# Fitting a minibinder to a Drosophila lipid-recognition protein

Exposed strands pose a problem of geometry: their backbone groups accept and donate hydrogen bonds only at the right distance and angle. This site, on the Drosophila MD-2-related lipid-recognition domain-containing protein, combines such strands with a loop and several flexible, positively charged side chains, so a binder has to complement a largely polar surface.

Target sequence: MRNDLFLFGLFLTLMRLGFYHAADFKFTNVICKSYNESWFLIHNCRLKAVNRHKTSYNFNGTILYPGNHIIINIQLFKKENGYKPWLYKITFDLCRFLKKAYNPVAILVFKLFKDYSNFNHPCPFVGRQLINDLHLSYDALPLPMPTGEFLIEIDCFFDLKILLSTKLYFQIREDFTRS

Starting binder: MTEKEKEAEKFLELAKKIAKKYGDLSPNQLYAYADKLDDEEFEIFKKNINDDEMYEKLKKELEELK

The predicted pose of the binder on its target:
Amino acid sequence: MRNDLFLFGLFLTLMRLGFYHAADFKFTNVICKSYNESWFLIHNCRLKAVNRHKTSYNFNGTILYPGNHIIINIQLFKKENGYKPWLYKITFDLCRFLKKAYNPVAILVFKLFKDYSNFNHPCPFVGRQLINDLHLSYDALPLPMPTGEFLIEIDCFFDLKILLSTKLYFQIREDFTRS
Amino acid sequence: MTEKEKEAEKFLELAKKIAKKYGDLSPNQLYAYADKLDDEEFEIFKKNINDDEMYEKLKKELEELK
């Protein structure tokens, strides 16, 4: 019985490994815009090659005046006939969120970025803002996602005026090279 | 001309060729076409596009082509 359970567990693990080789995540573009360069100056907003099939996202900017009232809009899009709203659209108060997390979707998105960034601190936000070498695998995604092309748009409003917009494009494709 | 300068010229010509062929691409969009490059071309591409100075030079040159 114990040997049978071990062999059955190994069988299930091997079957799951076969299925996990089916999907790849890759950033395919990023577009950043500052709406007021006297307040938010972008130094670098770009992708870098990790290998032929993977890119990392890199961001370097400076907030020149302290931000204490920051609203974040996040919208996910899937490419069909054009990019169309898909799954989530959320708005949250960043300073409130950083005191005590409250939006379930915002928690999941922040989790993806926080260890690659210097964003995990209370307001105010001032000075250098960094994302270094953000790269994701399909398995790191909080939700199962279909194959396709996607856009996540993150808009930051300081004092109720839009200050920064980030459009981060990615694709999820099946990887048949191992099967 | 140094070997580094020759490599940089090869990179710029490769990147501009791809950008023209696949339609008005920005430097960030070129990564989607990395699978079209042979191994030697990809290593030249990766080394130079990951360099911030070369990235900004390419960005400027691609804007001039529009």
């Amino acid at each position: 019985m114990r040997n049978d359970l071990f062999l059955f567990g190994l069988f299930l693990t091997l079957m799951r490994l076969g299925f996990y080789h089916a999907a790849d995540f890759k950033f395919t573009n990023v577009i950043c815009k500052s709406y007021n360069e006297s307040w938010f100056l972008i130094h670098n907003c770009r992708l870098k090659a990790v290998n032929r099939h993977k890119t990392s996202y890199n961001f370097n900017g400076t907030i020149l005046y302290p931000g204490n009232h920051i609203i974040i809009n996040i919208q996910l899009f899937k490419k069909e006939n054009g990019y169309k709203p898909w799954l989530y659209k959320i708005t949250f108060d960043l300073c409130r969120f950083l005191k005590k997390a409250y939006n379930p979707v915002a928690i999941l998105v922040f989790k993806l970025f926080k260890d690659y960034s210097n964003f995990n601190h209370p307001c105010p936000f001032v000075g250098r803002q960094l994302i270094n070498d953000l790269h994701l695998s399909y398995d790191a995604l909080p939700l199962p996602m279909p194959t396709g092309e996607f856009l996540i748009e993150i808009d930051c409003f300081f004092d109720l005026k839009i200050l920064l917009s980030t459009k981060l494009y990615f694709q999820i494709r099946e990887d048949f090279t191992r099967s | 001309m140094t070997e580094k300068e020759k490599e940089a010229e090869k990179f710029l010509e490769l990147a501009k060729k791809i950008a023209k062929k696949y339609g008005d691409l920005s430097p960030n969009q070129l990564y989607a076409y990395a699978d079209k490059l042979d191994d030697e071309e990809f290593e030249i591409f990766k080394k130079n596009i990951n360099d911030d100075e070369m990235y900004e030079k390419l960005k400027k040159e691609l804007e001039e082509l529009k």

Every structure and effect below came from a model that predicts and scores interfaces, not from measurement. Each design added one mutation to the incumbent, the best binder up to that point.

## Asp35Tyr

Asp35Tyr scored about level with the starting binder and was not kept. In helix 2, the aspartate had only grazed target Arg52 and Arg173. Tyrosine rested against Arg52 and hydrogen-bonded to it through its backbone. However, binder Ala34 lost its own bond to that arginine and binder Asn50 lost its packing against target Ala49, so gains and losses may have cancelled.

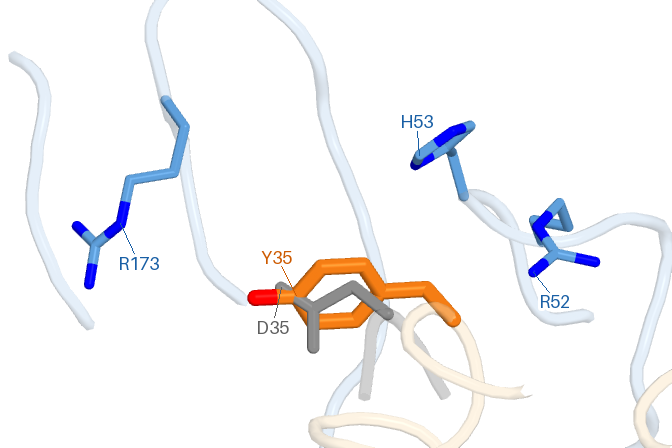
Asp35Tyr, with the old side chain in gray, the new one in orange, and target Arg52, His53 and Arg173 in blue. These views use one predicted model apiece and draw its polar contacts as dashes; only those that persist from model to model count as bonds in the text.

## Asn50Ser

Asn50Ser was predicted to weaken binding and was dropped. The helix 3 asparagine had packed against target Lys48 and Ala49 and hydrogen-bonded to the Ala49 backbone. Serine, probably too short for that role, merely brushed target Arg46 and Lys48. A new bond from binder Ser26 to target Asn29 did not compensate.

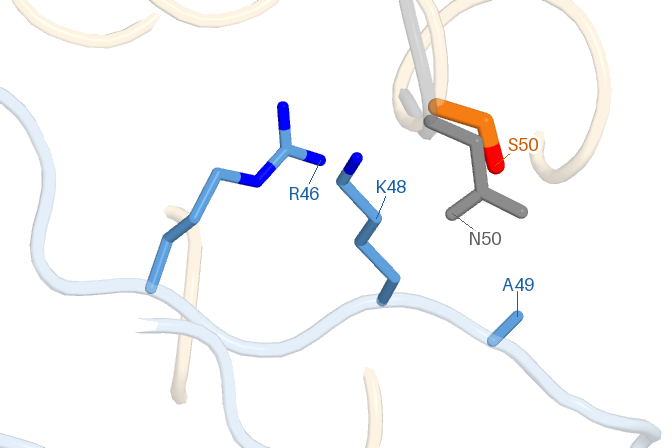
Asn50Ser beside target Arg46, Lys48 and Ala49.

## Ser26Thr

Ser26Thr left predicted affinity essentially unchanged, and the incumbent stayed. Both loop residues made only glancing contact with target Asn29, so the extra methyl group apparently found little to do.

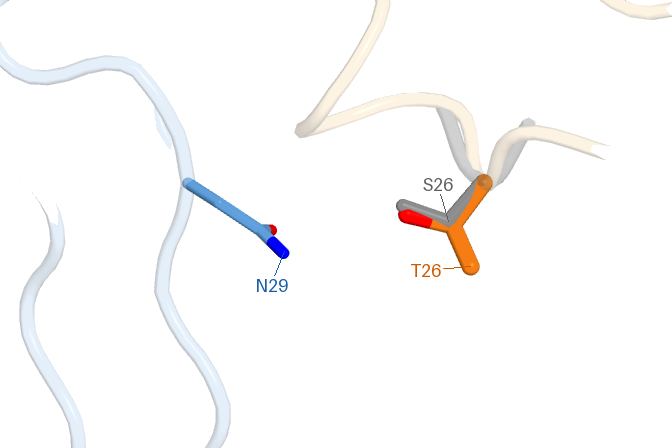
Ser26Thr beside target Asn29.

## Ala32Ile

Predicted affinity increased with Ala32Ile, and this design became the incumbent. Alanine had made no consistent target contact from helix 2, whereas isoleucine reached target Thr28, whose methyl group offers a plausible nonpolar partner. Elsewhere, binder Tyr31 gained a hydrogen bond to the backbone of target Ala49, and binder Asn28 stopped packing against target Arg46.

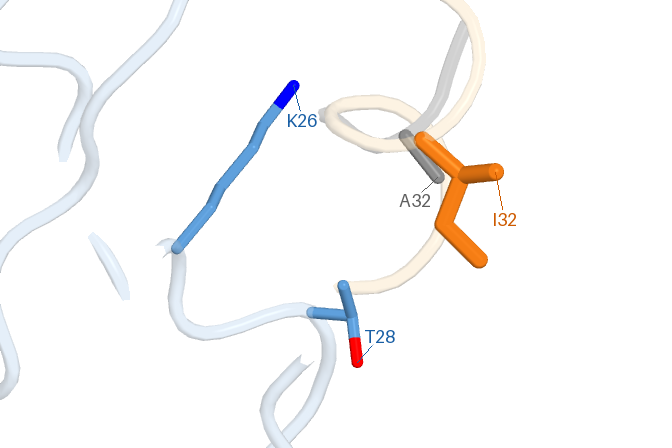
Ala32Ile with target Lys26 and Thr28.

## Asp35Pro

Asp35Pro was expected to enhance affinity and was carried forward. In the incumbent, the aspartate had hydrogen-bonded to target His53. Proline instead lay against target Arg52 and took over the backbone bond to it from binder Ala34. Tyrosine had made similar contacts without benefit in the starting binder, so these alone did not explain the gain.

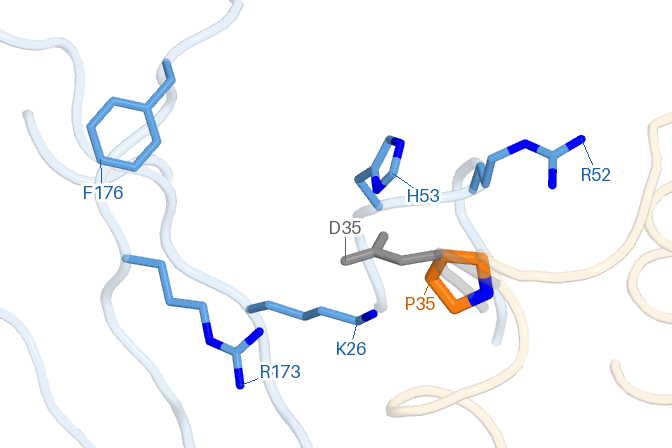
Asp35Pro among target Lys26, Arg52, His53, Arg173 and Phe176.

## Gln29Asn

Gln29Asn scored far below the incumbent and was discarded. The helix 2 glutamine had leaned on target Asn29; one methylene shorter, its replacement made no lasting contact. Neighbouring binder Asn28 gained a bond to target Asn29 but lost its packing and hydrogen bond with target Leu47, while the bond to target Arg52 shifted back to binder Ala34. The longer side chain may have helped seat the helix.

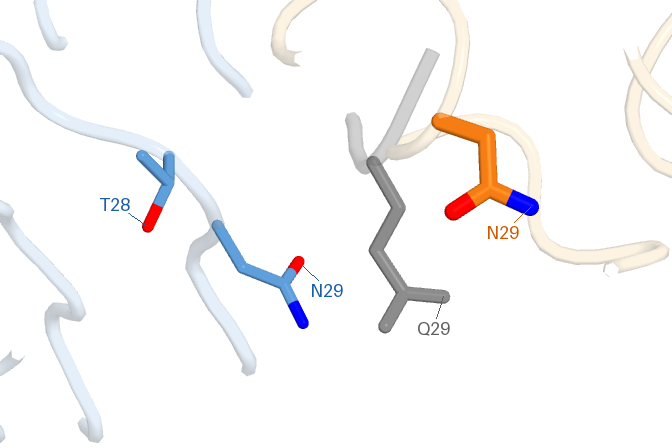
Binder mutation Gln29Asn with target Thr28 and Asn29.

## Ser26Asp

By the model, Ser26Asp made the design much less likely to bind, so serine stayed. Aspartate likewise only skimmed target Asn29. Binder Pro35 lost its backbone bond to target Arg52, while binder Asp38 gained one and binder Tyr31 bonded to target Arg46. These shifts did not clearly explain so large a penalty.

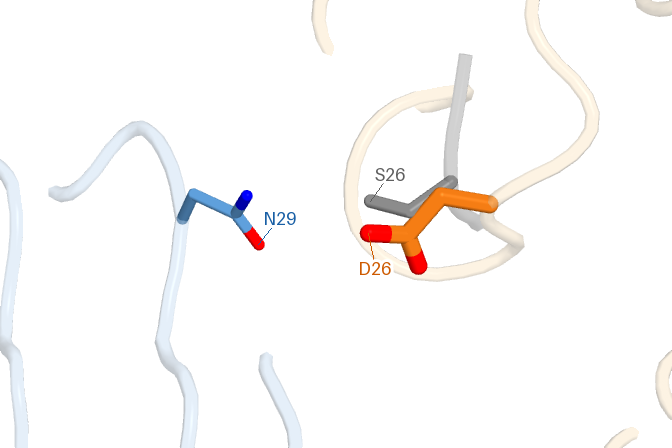
Ser26Asp next to target Asn29.

## Tyr31His

Tyr31His was predicted to strengthen binding greatly, giving a new incumbent. In helix 2, histidine kept all of tyrosine's contacts with the target: a bond from its backbone to Lys26, another to the Leu47 backbone, and packing against Leu47, Lys48, Ala49 and Thr55.

Binder Asn28 regained its contact with target Arg46, although binder Asn50 lost packing against target Ala49 and binder Asp52 lost its salt bridge to target Lys48. The smaller ring may have fitted more comfortably against the strand, but the contacts offered no clear reason for the size of the gain.

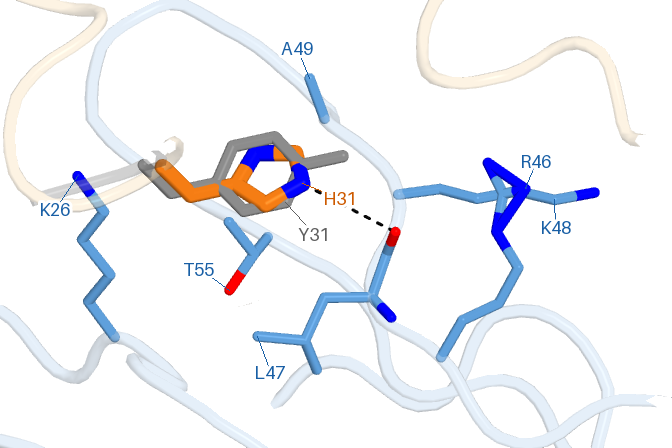
Tyr31His with target Lys26, Arg46, Leu47, Lys48, Ala49 and Thr55.

## Ile32Asn

Ile32Asn scored on a par with the incumbent, which kept isoleucine. Asparagine preserved the packing against target Thr28 and added a hydrogen bond to its backbone. Reaching this threonine therefore seemed to matter more than being hydrophobic.

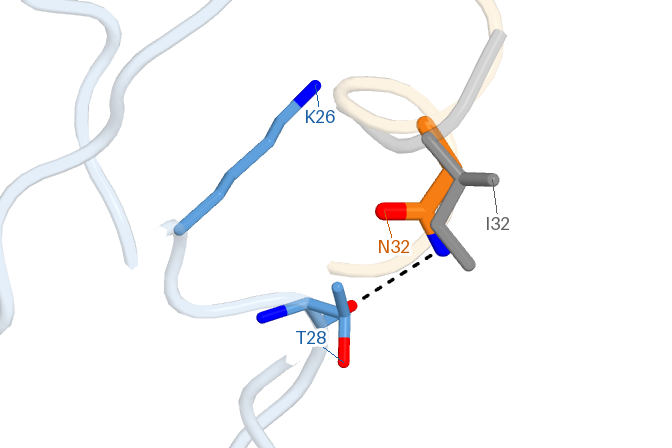
Ile32Asn beside target Lys26 and Thr28.

## Asp38Glu

Predicted affinity held steady with Asp38Glu, which was not adopted. From this loop position, either acid made only marginal contact with target Arg52, and the extra length produced no salt bridge.

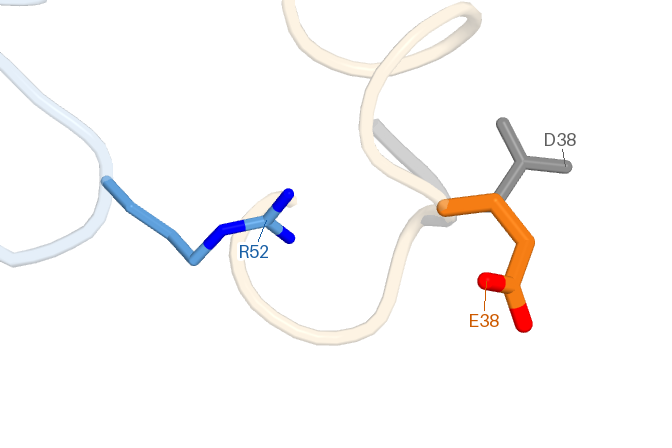
Asp38Glu near target Arg52.

## Asn28Leu

Asn28Leu was expected to reduce affinity sharply and was rejected. From helix 2, asparagine had hydrogen-bonded to the backbones of target Val30 and Leu47 while nestling against target Asn29, Arg46 and Leu47. Leucine retained only the Asn29 contact. It is similar in size but lacks the amide, which suggested that polar bonds anchored this position.

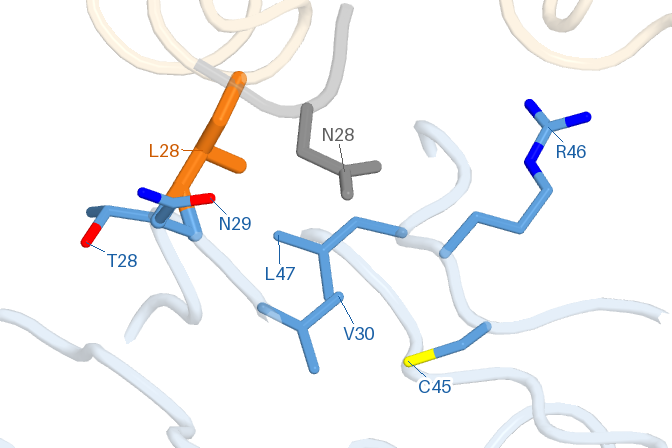
Asn28Leu among target Thr28, Asn29, Val30, Cys45, Arg46 and Leu47.

## Ile32Trp

With Ile32Trp, predicted affinity decreased, and isoleucine remained. Tryptophan still touched target Thr28 and extended to target Glu149 and Gln171. Placing a bulky ring against these polar groups may have cost more than the added contact returned.

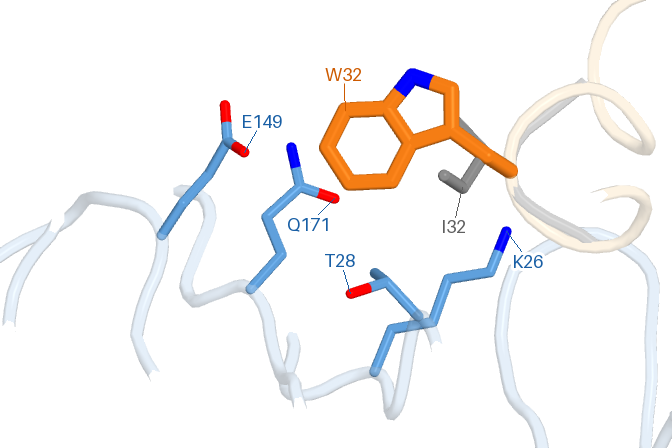
Ile32Trp with target Lys26, Thr28, Glu149 and Gln171.

## Asp39Pro

Asp39Pro scored far below the incumbent and was set aside. The helix 3 aspartate had formed a salt bridge with target Arg52. Proline removed that charge and may also have strained the backbone, but the model could not place this design reliably, leaving its contacts unknown.

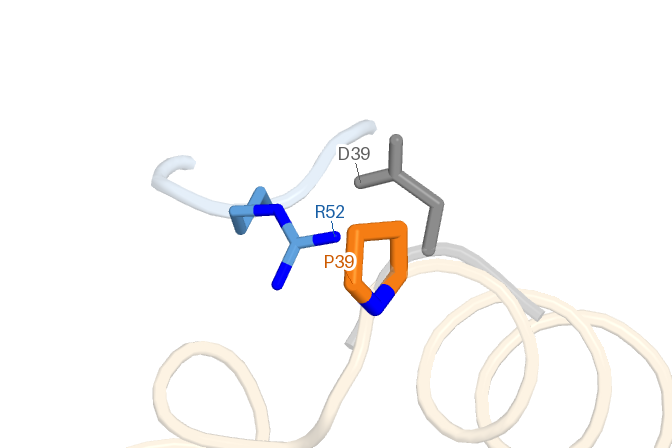
Asp39Pro laid onto the incumbent's pose, with target Arg52.

## Asn50Gly

The Asn50Gly design was less likely to bind, by the model, and went no further. Glycine's backbone bonded to target Arg46, but asparagine's packing against target Lys48 and its bond to the target Ala49 backbone disappeared. As with serine, losing the amide was a likely cause.

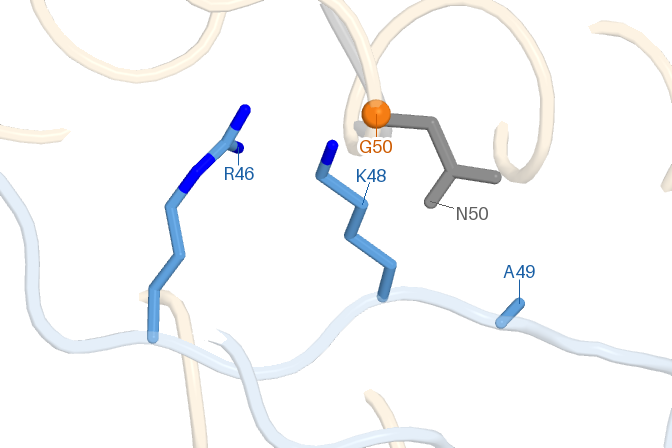
Asn50Gly beside target Arg46, Lys48 and Ala49.

## Leu37Asn

Predicted affinity fell steeply with Leu37Asn, so the incumbent stood. This loop leucine had bonded to target Arg52 through its backbone, and the mutant yielded no trustworthy pose for comparison. The nonpolar side chain may have supported the binder's own fold, holding that backbone in place.

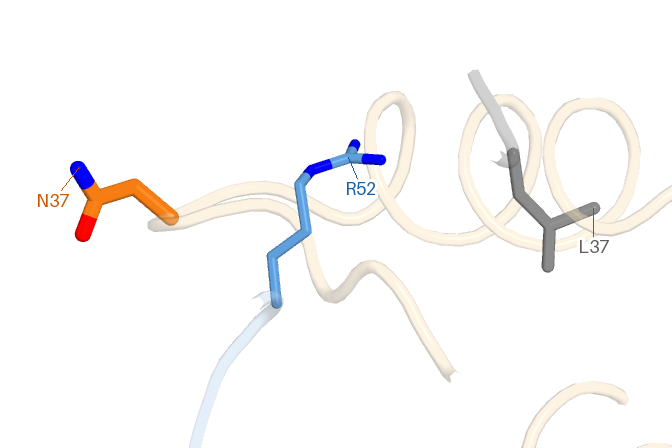
Leu37Asn superimposed on the incumbent's pose, with target Arg52.

## Leu37Phe

Leu37Phe made no appreciable difference to predicted binding and was not retained. Phenylalanine preserved the backbone bond to target Arg52, consistent with a loop that needed hydrophobic bulk but tolerated different shapes.

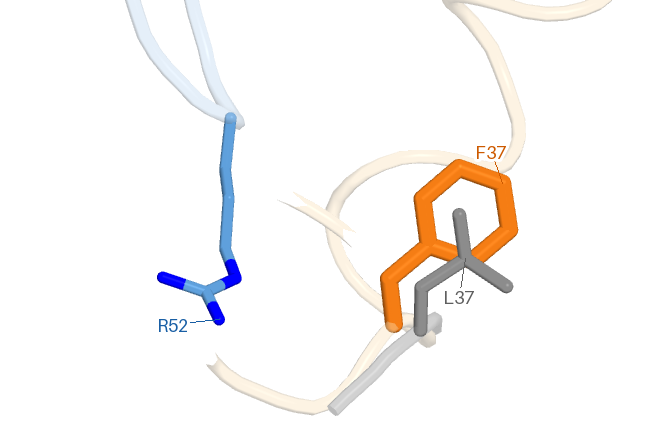
Leu37Phe near target Arg52.

## Asn50Trp

Asn50Trp was predicted to weaken binding, and asparagine stayed. Tryptophan spread across target Arg46, Leu47, Lys48 and Asn58, and its backbone bonded to Arg46 as binder Ile49 lost the equivalent bond. Like serine and glycine, it lacked the bond to the target Ala49 backbone, which broader packing apparently could not replace.

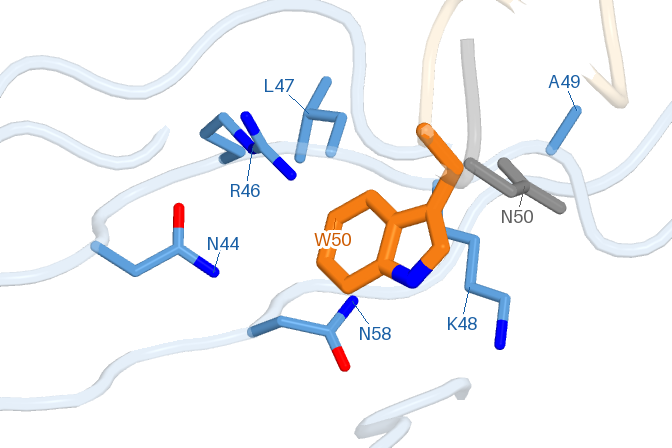
Asn50Trp among target Asn44, Arg46, Leu47, Lys48, Ala49 and Asn58.

## Pro35Asp

The reversion Pro35Asp scored about the same as the incumbent, so proline remained. Aspartate gave up proline's packing and backbone bond with target Arg52, only grazing it and target His53, while binder Ala34 recovered its bond to Arg52. Proline's earlier advantage may have depended on the surrounding sequence, which had since acquired His31.

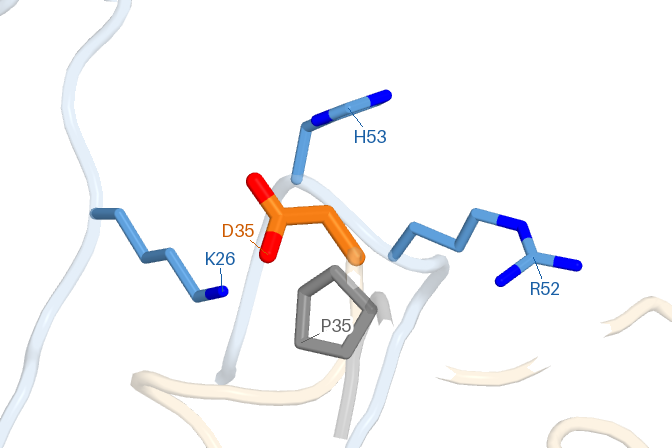
Pro35Asp with target Lys26, Arg52 and His53.

## The resulting binder and what the site favored

The best design combined Ala32Ile, Asp35Pro and Tyr31His. It scored far above the starting binder, and its interface was predicted with confidence.

Final sequence: MTEKEKEAEKFLELAKKIAKKYGDLSPNQLHIYAPKLDDEEFEIFKKNINDDEMYEKLKKELEELK

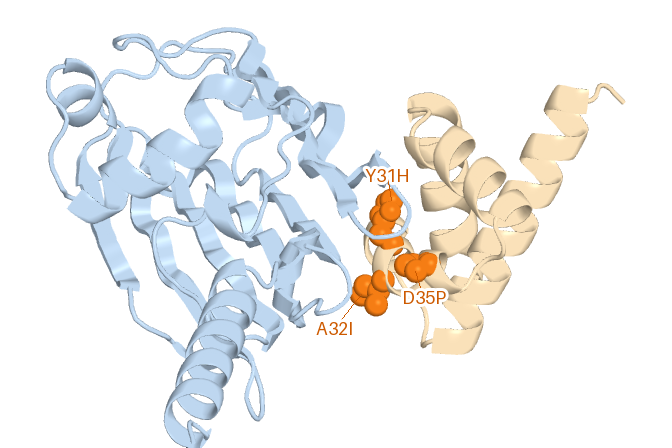
The final complex, with the target in pale blue, the binder in pale orange, and the side chains changed by Tyr31His, Ala32Ile and Asp35Pro as orange spheres.

The predictions favored compact polar side chains that reached the target's strand backbone: binder Asn28 for target Val30 and Leu47, binder His31 for target Leu47, and binder Asn50 for target Ala49. Alongside them, they preferred glutamine's reach at binder position 29 and a medium-sized residue, isoleucine or asparagine, at position 32 against target Thr28.

Around target Arg52, the preferred binder had aspartate at 39 and leucine or phenylalanine at 37, while position 35 was more permissive. Binder Phe42, Lys46, Ile49, Asp52 and Tyr55 completed the modelled interface, but their preferences went untested.

The predictions argued against replacing the amides at binder positions 28 and 50, shortening residue 29, or introducing aspartate at 26, asparagine at 37 or proline at 39. They also disfavored tryptophan at 32 and 50, where a well-fitted side chain scored above one that touched more of the target.